The target is a bacterial ferrous iron transporter FeoA-like domain-containing protein, with this sequence: MNLLEAEEGKEYIVKEILTDDEELNAFLFSLGCYSGEPITVISHLKGGCVVSIKDGRYNMDTDLAKAISI

The starting binder is an antibody Fv, numbered sequentially along each chain: VH: QVQLVQSGAEVKKPGASVKVSCKAFGYTFTKDFTHWVRQAPGQGLEWVGWISYNQSIRNYAQKFQGRVTMTRDTSISTAYMELSRLRSDDTAVYYCARGERRVLKHSIWGQGTMVTVSS VL: DIQMTQSPSSVSASVGDRVTIACRASESIKKKLNWYQQRPGKAPQLLIYAASNLHSGVPSRFSGSGSGTDFTLTINSLQPEDFATYYCQQGKSSRPTFGGGTKLEIK

Predicted starting complex, target first:
Amino acid sequence: MNLLEAEEGKEYIVKEILTDDEELNAFLFSLGCYSGEPITVISHLKGGCVVSIKDGRYNMDTDLAKAISI
Amino acid sequence: QVQLVQSGAEVKKPGASVKVSCKAFGYTFTKDFTHWVRQAPGQGLEWVGWISYNQSIRNYAQKFQGRVTMTRDTSISTAYMELSRLRSDDTAVYYCARGERRVLKHSIWGQGTMVTVSS
Amino acid sequence: DIQMTQSPSSVSASVGDRVTIACRASESIKKKLNWYQQRPGKAPQLLIYAASNLHSGVPSRFSGSGSGTDFTLTINSLQPEDFATYYCQQGKSSRPTFGGGTKLEIK
Repeated sequence: MNLLEAEEGKEYIVKEILTDDEELNAFLFSLGCYSGEPITVISHLKGGCVVSIKDGRYNMDTDLAKAISI
Repeated sequence: QVQLVQSGAEVKKPGASVKVSCKAFGYTFTKDFTHWVRQAPGQGLEWVGWISYNQSIRNYAQKFQGRVTMTRDTSISTAYMELSRLRSDDTAVYYCARGERRVLKHSIWGQGTMVTVSS
Repeated sequence: DIQMTQSPSSVSASVGDRVTIACRASESIKKKLNWYQQRPGKAPQLLIYAASNLHSGVPSRFSGSGSGTDFTLTINSLQPEDFATYYCQQGKSSRPTFGGGTKLEIK
């Protein structure tokens, strides 16, 4: 399943990041978003979701949220 | 070199929305993030948020969550910031800036866009 | 968020003077501290990045130092064009924050 399917407020563990953009992946890693790390969807939005990663909150678009398996 | 050119000044009433544009010119293709920083008259600099180069991920300052939306149109090298439900204390010059993600330095700034919110 | 505290809030000085401006972070930001100059009515301009590196075209009379939580900007032999407001900014976290600014005025 991916972040778009996540229950709001429930902590999941990132399984893998399914993008082919190395620079984006390195950036996500620097935030603490990579395999084995916790992630929580705070709210679902019309064009994506707000996620919590290591006390940071980020707005992810639909395509990125689909690419993060949990 | 890269130059950022912003849209013109706006005058709005409370409750309205404003959308500011920031167009990049230059030869170098970059994966820099676009930051938005505002400055109320006589005040310091306040970070509003950033948007990634491919617009897949955004980060907004807490006080703007739910009121700000940042977007990009890469086909015309333009970033946008839209701020809704305007209040008088949103009156400020809004700057776009670009810089390297790893150092979060803002090496290139737009000229600023004055947004005035008054009844 | 990481709070950035600048001191002093303003300073009066003469052409030729040496001025030091301080910036303190609420937690360690290592060397991820930038300095900006803003002249009245203009956009800010990057002076120093990563605590001590001069941005391209910045005169050598500007220098930065520090690591961890305490940082300084030093301007040696002030010139008329240096009278402006100076801001520090941390680039450690994904949510950059600015100091409150230091206004450098002619005495």

Nothing here is measured in a lab: every structure and every effect on binding is a computed prediction.

The first step is H:I57M (H: and L: mark the antibody's heavy and light chains, and target residues have no prefix). This CDR-H2 isoleucine rests against the target's Y58 and M60. True or false: the mutation changes binding very little? False; predicted binding deteriorates, so the starting design remains the parent sequence. Methionine keeps both partners and also reaches F27, L28 and L64. Touching more is evidently not enough, perhaps because a flexible chain fits less snugly than a branched one.

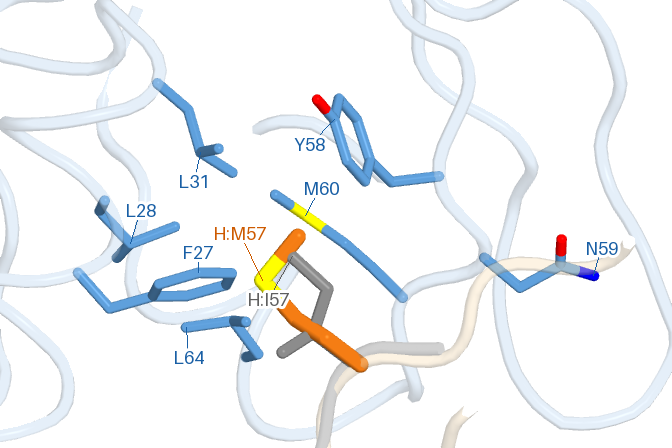
H:I57M, with the old side chain in gray, the new one in orange, and target residues including F27, Y58 and M60 in blue. The close-ups each come from a single predicted structure, whose polar contacts are dashed; some don't hold up in repeat predictions, and the text doesn't count them.

H:Y53N replaces a CDR-H2 tyrosine that lies against D21 and hydrogen bonds to both D21 and the backbone of L24. Is binding tighter, looser or the same? Far looser, by prediction. The variant cannot be placed reliably on the target. Asparagine can form hydrogen bonds too, but it is probably too short to reach the same partners.

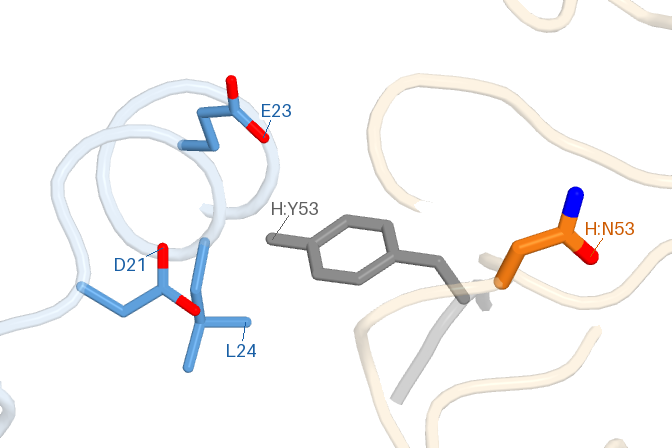
H:Y53N beside target residues D21, E23 and L24.

In CDR-L3, L:S94K changes a serine that touches Y58 and hydrogen bonds to it. How does this variant bind compared with the parent sequence? It is predicted to bind much more weakly. Lysine leaves Y58 for F27 and L31. Elsewhere, H:K31 loses its salt bridge to D21, H:Y53 loses its bond to the L24 backbone, and H:I57 trades M60 for L64. A long, charged side chain on this greasy patch may push the whole interface out of register.

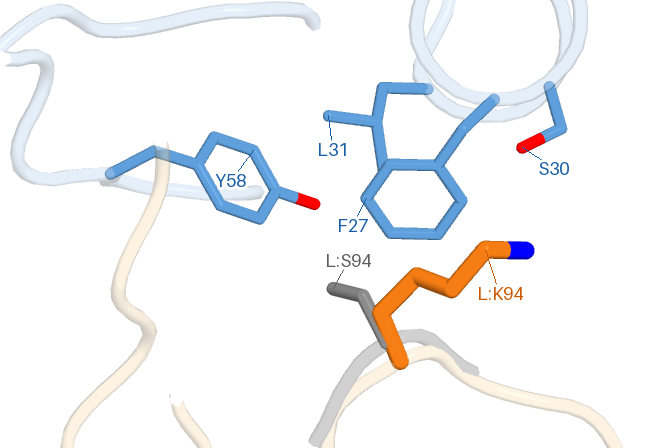
L:S94K with the target's F27, S30, L31 and Y58.

H:R101K swaps one positive residue for another in CDR-H3, where the arginine only grazes F27. Is it true that binding changes very little? Yes, the prediction is about the same, and the parent sequence keeps its arginine. Lysine makes no lasting contact with the target, and there seems to be little to lose here at this stage.

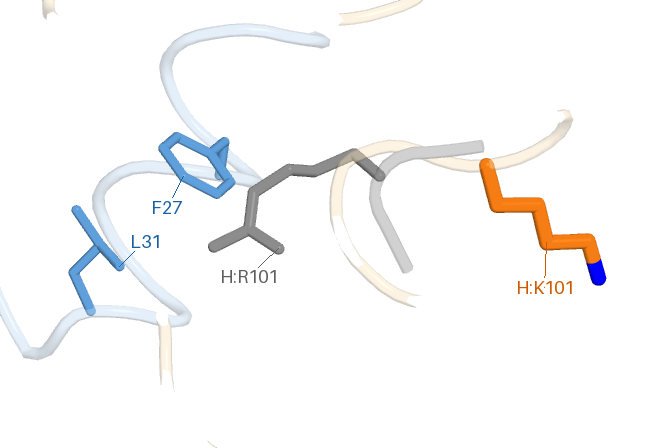
H:R101K near target residues F27 and L31.

Back in CDR-H2, H:N54V alters an asparagine that just brushes D21 and L24. What is the verdict: tighter, looser or the same? Predicted binding is looser. Valine settles against L24 and F27, H:S52 picks up F27, and H:Y53 gains E23 and F27. However, H:K31 lets go of D21 and E23, and H:W50 comes off F27. The new packing appears not to repay those losses, which include a salt bridge.

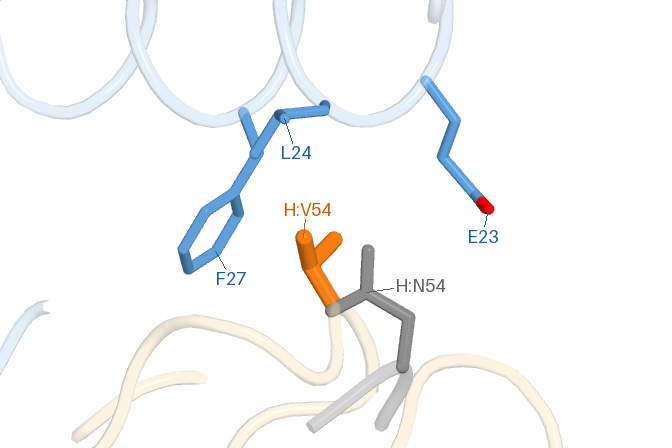
H:N54V with the target's E23, L24 and F27, the old binder superimposed on the new pose.

H:I57Y puts an aromatic ring in place of the isoleucine that meets Y58 and M60. How does the variant compare with the parent sequence? Its computed binding is far weaker. No dependable bound structure emerges, so its contacts are unknown. A reasonable guess is that tyrosine is too bulky for the space.

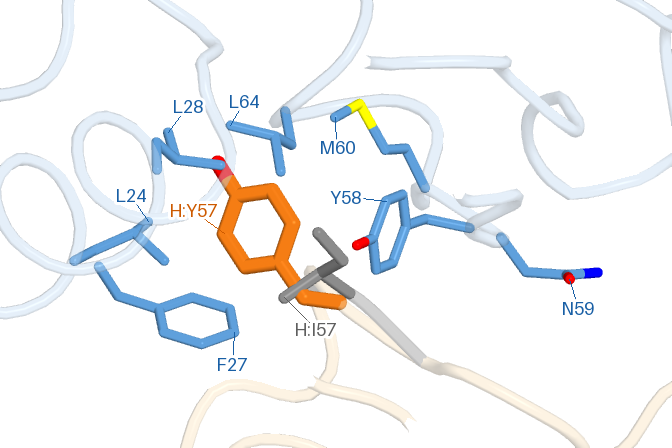
H:I57Y laid onto the earlier design's pose, among target residues including F27, Y58, M60 and L64.

H:Y53R exchanges the tyrosine that bonds to D21 and the L24 backbone for arginine. True or false: this makes little difference? False; binding is predicted to deteriorate sharply, and the antibody's position on the target becomes uncertain. Arginine could in principle pair with the acidic D21. Since it fares badly, as asparagine does, the site probably depends on a rigid ring holding a hydroxyl in place.

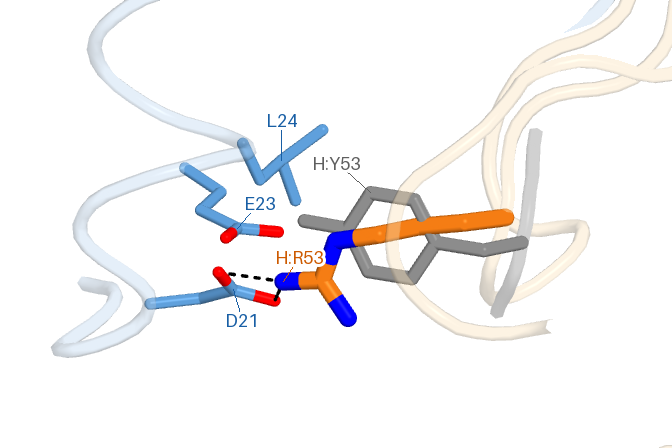
H:Y53R next to D21, E23 and L24 of the target.

H:S56F changes a CDR-H2 serine that sits against L64 while its backbone hydrogen bonds to the backbone of D61. Tighter, looser or unchanged? Much looser in the prediction, which offers no trustworthy arrangement of the complex. Backbone pairing brings two chains very close, and that likely leaves no room for a phenyl ring.

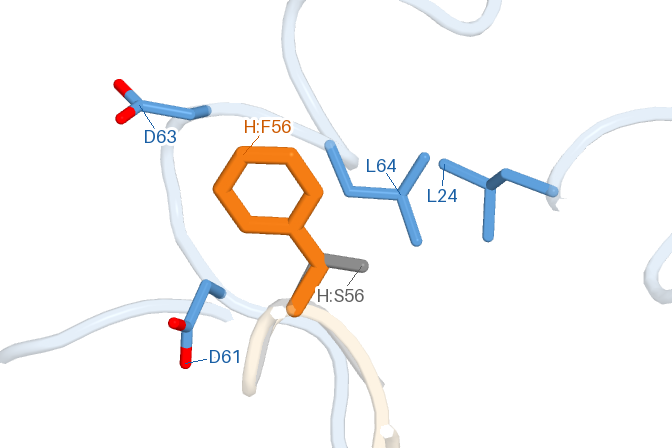
H:S56F with target residues L24, D61, D63 and L64.

H:I57V shortens the isoleucine touching Y58 and M60 by one carbon. How does this version bind? More weakly than the parent sequence, according to the prediction. Valine holds on to Y58 but no longer reaches M60. Taken with methionine and tyrosine, this suggests a site that is particular about both size and shape.

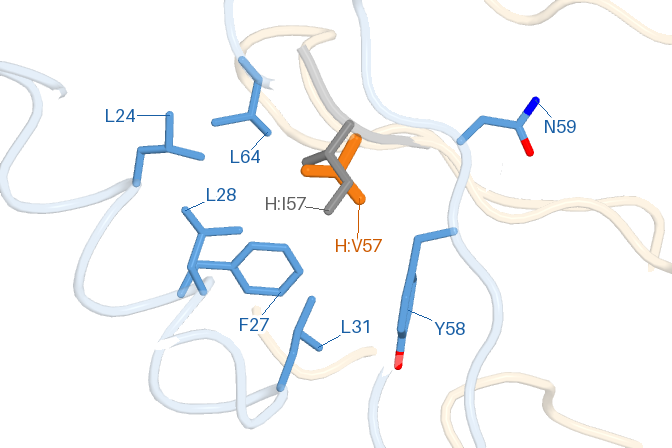
H:I57V among target residues including F27, L28, Y58 and L64.

L:S94P puts proline in place of the CDR-L3 serine that contacts and hydrogen bonds to Y58. True or false: binding stays much as it is? False; predicted binding improves, and L:S94P joins the parent sequence. Proline gives up Y58 and leans on L31. Lysine reaches L31 too, so the benefit plausibly comes from doing so with a compact, uncharged ring that may also stiffen the loop.

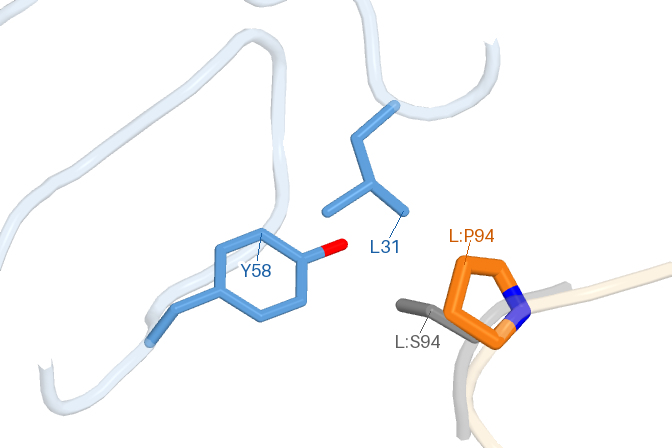
L:S94P beside the target's L31 and Y58.

With that proline in place, the next step revisits H:I57M, at the isoleucine resting on Y58 and M60. Is binding now tighter, looser or the same? It is predicted to be far looser than for the new parent sequence. Methionine again spreads across F27, L28, Y58, M60 and L64. A loss in both backgrounds supports the idea that isoleucine's shape matters more than extra reach.

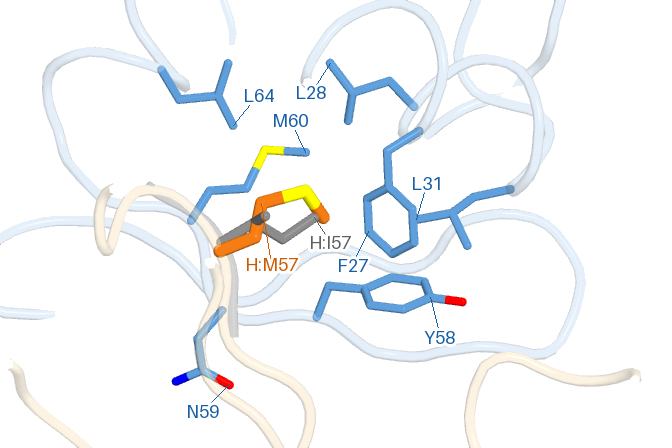
H:I57M with target residues including F27, L28, Y58, M60 and L64.

H:R102S replaces a CDR-H3 arginine that has no stable contact with the target. How does the variant bind relative to the parent sequence? It is predicted to bind more tightly, and the mutation is carried forward alongside L:S94P. Serine tucks against F27. Removing a large, charged side chain with no partner may let the loop approach this ring more closely.

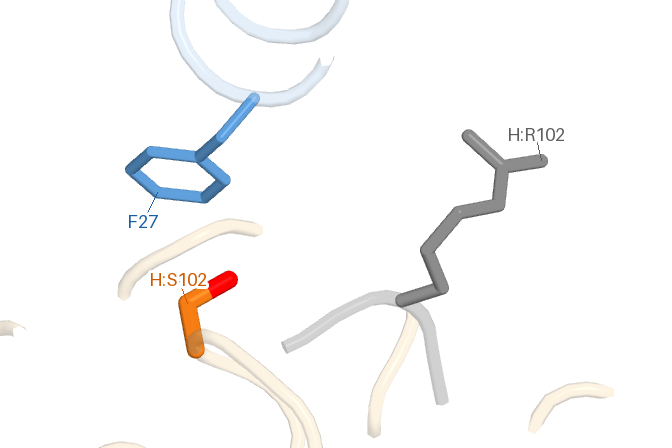
H:R102S and the target's F27, with the old binder overlaid on the new pose.

H:R58T changes a CDR-H2 arginine whose backbone pairs with that of the target's N59. Is it true that binding hardly moves? No; computed binding deteriorates greatly. Threonine preserves the backbone hydrogen bond and even adds another bond to N59. But H:Y60 loses N59, H:I57 shifts from M60 to F27 and L64, and H:Y53 loses a contact with E23 that the parent sequence has by now acquired. The branched side chain may disturb how this stretch lies along the target's strand.

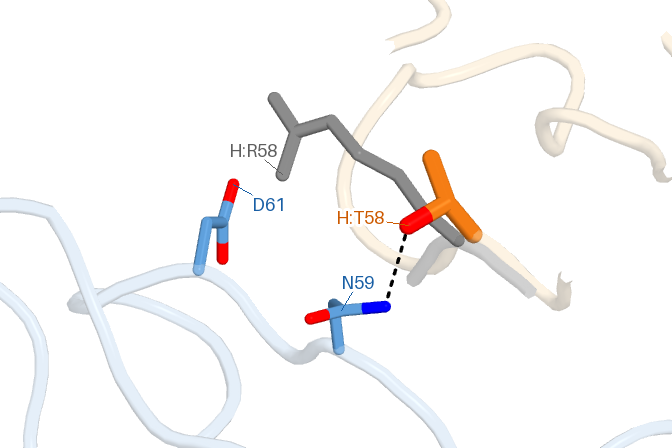
H:R58T alongside target residues N59 and D61.

H:Q55G removes the side chain of a CDR-H2 glutamine that only skims D61. Which is it: tighter, looser or the same? Tighter, by prediction, so H:Q55G enters the parent sequence too. Glycine is just as marginal a neighbor of D61, and the contacts do not explain the gain. One possibility is that the loop prefers a backbone turn that glycine makes easily.

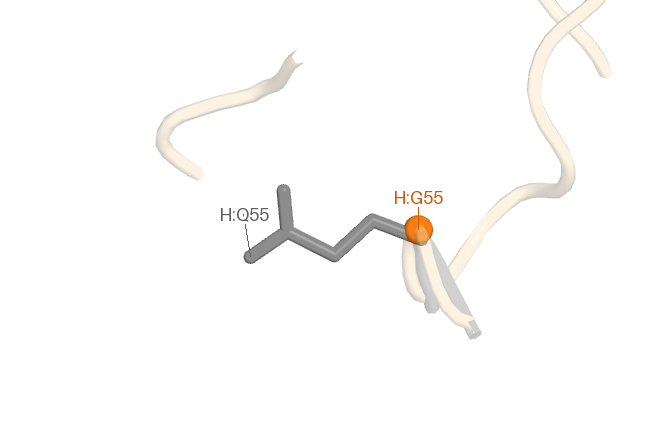
H:Q55G, with no target residue close enough to be drawn.

H:R58T now comes up in the glycine-containing parent sequence, where the arginine both pairs with the backbone of the target's N59 and presses against that residue. How does the variant bind this time? Far more weakly, the prediction says. Threonine retains only the backbone bond, while H:Y60 again loses N59 and H:Y53 again loses E23. The repeated losses suggest that arginine helps keep its neighbors in position.

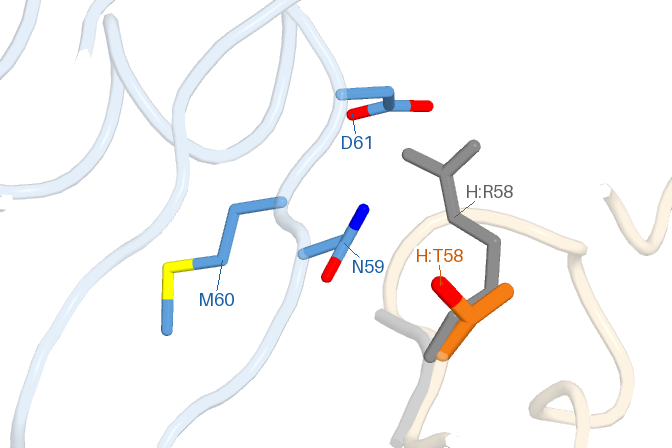
H:R58T with the target's N59, M60 and D61.

H:H106L alters a CDR-H3 histidine that makes no consistent contact with the target. True or false: binding is largely unaffected? False; it deteriorates in the prediction. Leucine does not engage the target either, though H:Y53 slips off E23. The effect is presumably indirect, perhaps through the way this position supports its loop.

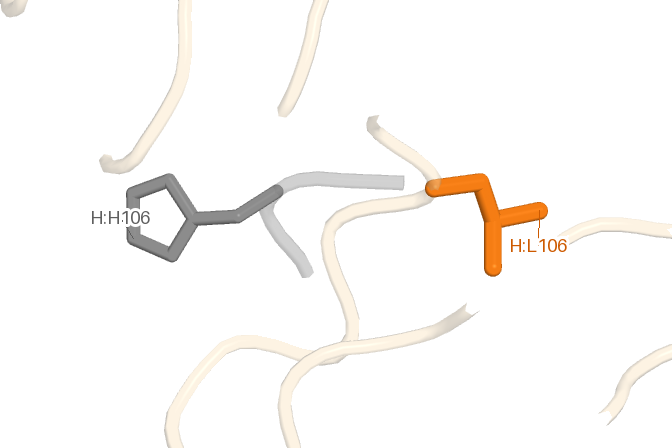
H:H106L, with the old binder laid onto the new pose and no target residue near enough to show.

H:G55E places an acidic side chain on the CDR-H2 glycine at the fringe of D61. Tighter, looser or no different? Predicted binding is much looser, and glycine stays. Glutamate scarcely meets D61, and the contact between H:Y53 and E23 disappears. Glycine outperforms both glutamine and glutamate, which fits a need for backbone freedom, and repulsion from D61 may add to the cost here.

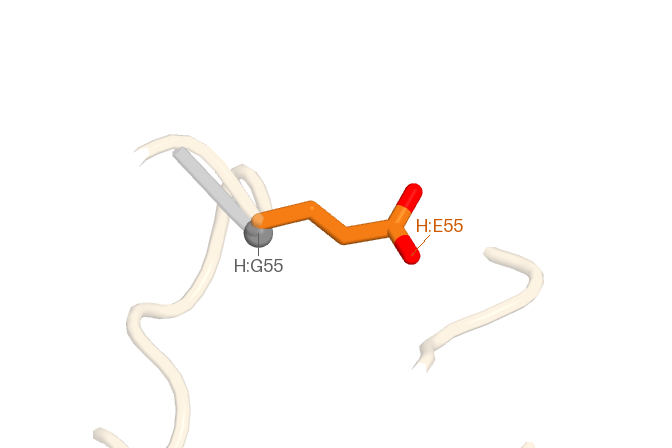
H:G55E, with no target residue within drawing range.

In CDR-H1, H:F33Y adds a hydroxyl to a phenylalanine that rests on F27. How does this variant compare with the parent sequence? It is expected to bind much more weakly. Tyrosine still meets F27, and H:Q65 gains a hydrogen bond to the target's N59, while H:Y53 loses E23. These shifts hardly account for so large a drop, though burying a polar group in nonpolar surroundings might.

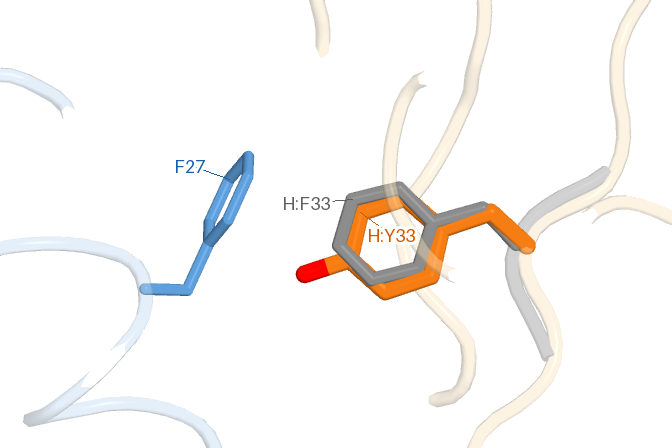
H:F33Y against the target's F27.

The best design overall is L:S94P + H:R102S + H:Q55G, which has a confidently modelled interface and is predicted to bind far better than the starting antibody. Its sequence is: VH: QVQLVQSGAEVKKPGASVKVSCKAFGYTFTKDFTHWVRQAPGQGLEWVGWISYNGSIRNYAQKFQGRVTMTRDTSISTAYMELSRLRSDDTAVYYCARGERSVLKHSIWGQGTMVTVSS VL: DIQMTQSPSSVSASVGDRVTIACRASESIKKKLNWYQQRPGKAPQLLIYAASNLHSGVPSRFSGSGSGTDFTLTINSLQPEDFATYYCQQGKSPRPTFGGGTKLEIK

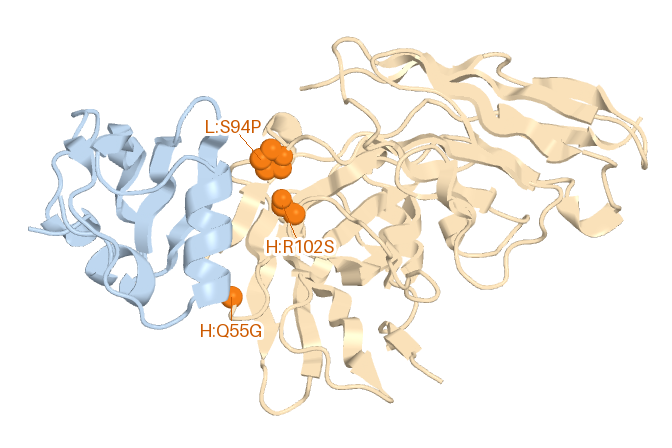
The whole final complex, with the target in pale blue, the binder in pale orange, and the side chains that differ from the start as orange spheres.

So what does this target want from a binder? The predictions favor an interface built around CDR-H2. H:S56 and H:R58 pair backbone to backbone with the target's D61 and N59, and the preferred side chains are a small one at H:56 and arginine over threonine at H:58. Between them, isoleucine at H:57 fits Y58 and M60 better than any alternative tried. Tyrosine at H:53 ties down D21 and the L24 backbone, while glycine is favored at H:55. H:N59 and H:Y60 extend the contact along the target's Y58 and N59, respectively.

Around the hydrophobic F27 and L31, the predictions favor aromatic rings and compact, uncharged residues: H:F33, H:W50 and H:S102 on F27, and L:P94 on L31. Positive charge finds partners at the acidic D21 and E23, which form salt bridges with H:K31 and H:R101, respectively, in the final model.

The predictions argue against bulky rings at H:56 and H:57, long positive side chains at L:94 and H:102, glutamate at H:55, a hydroxyl on H:F33, and the hydrophobic swaps tried at H:54 and H:106. They also caution against chasing extra contacts, since several mutations touch more of the target yet weaken predicted binding. The gains come from compact residues at the edges of the interface, with the central CDR-H2 contacts left intact.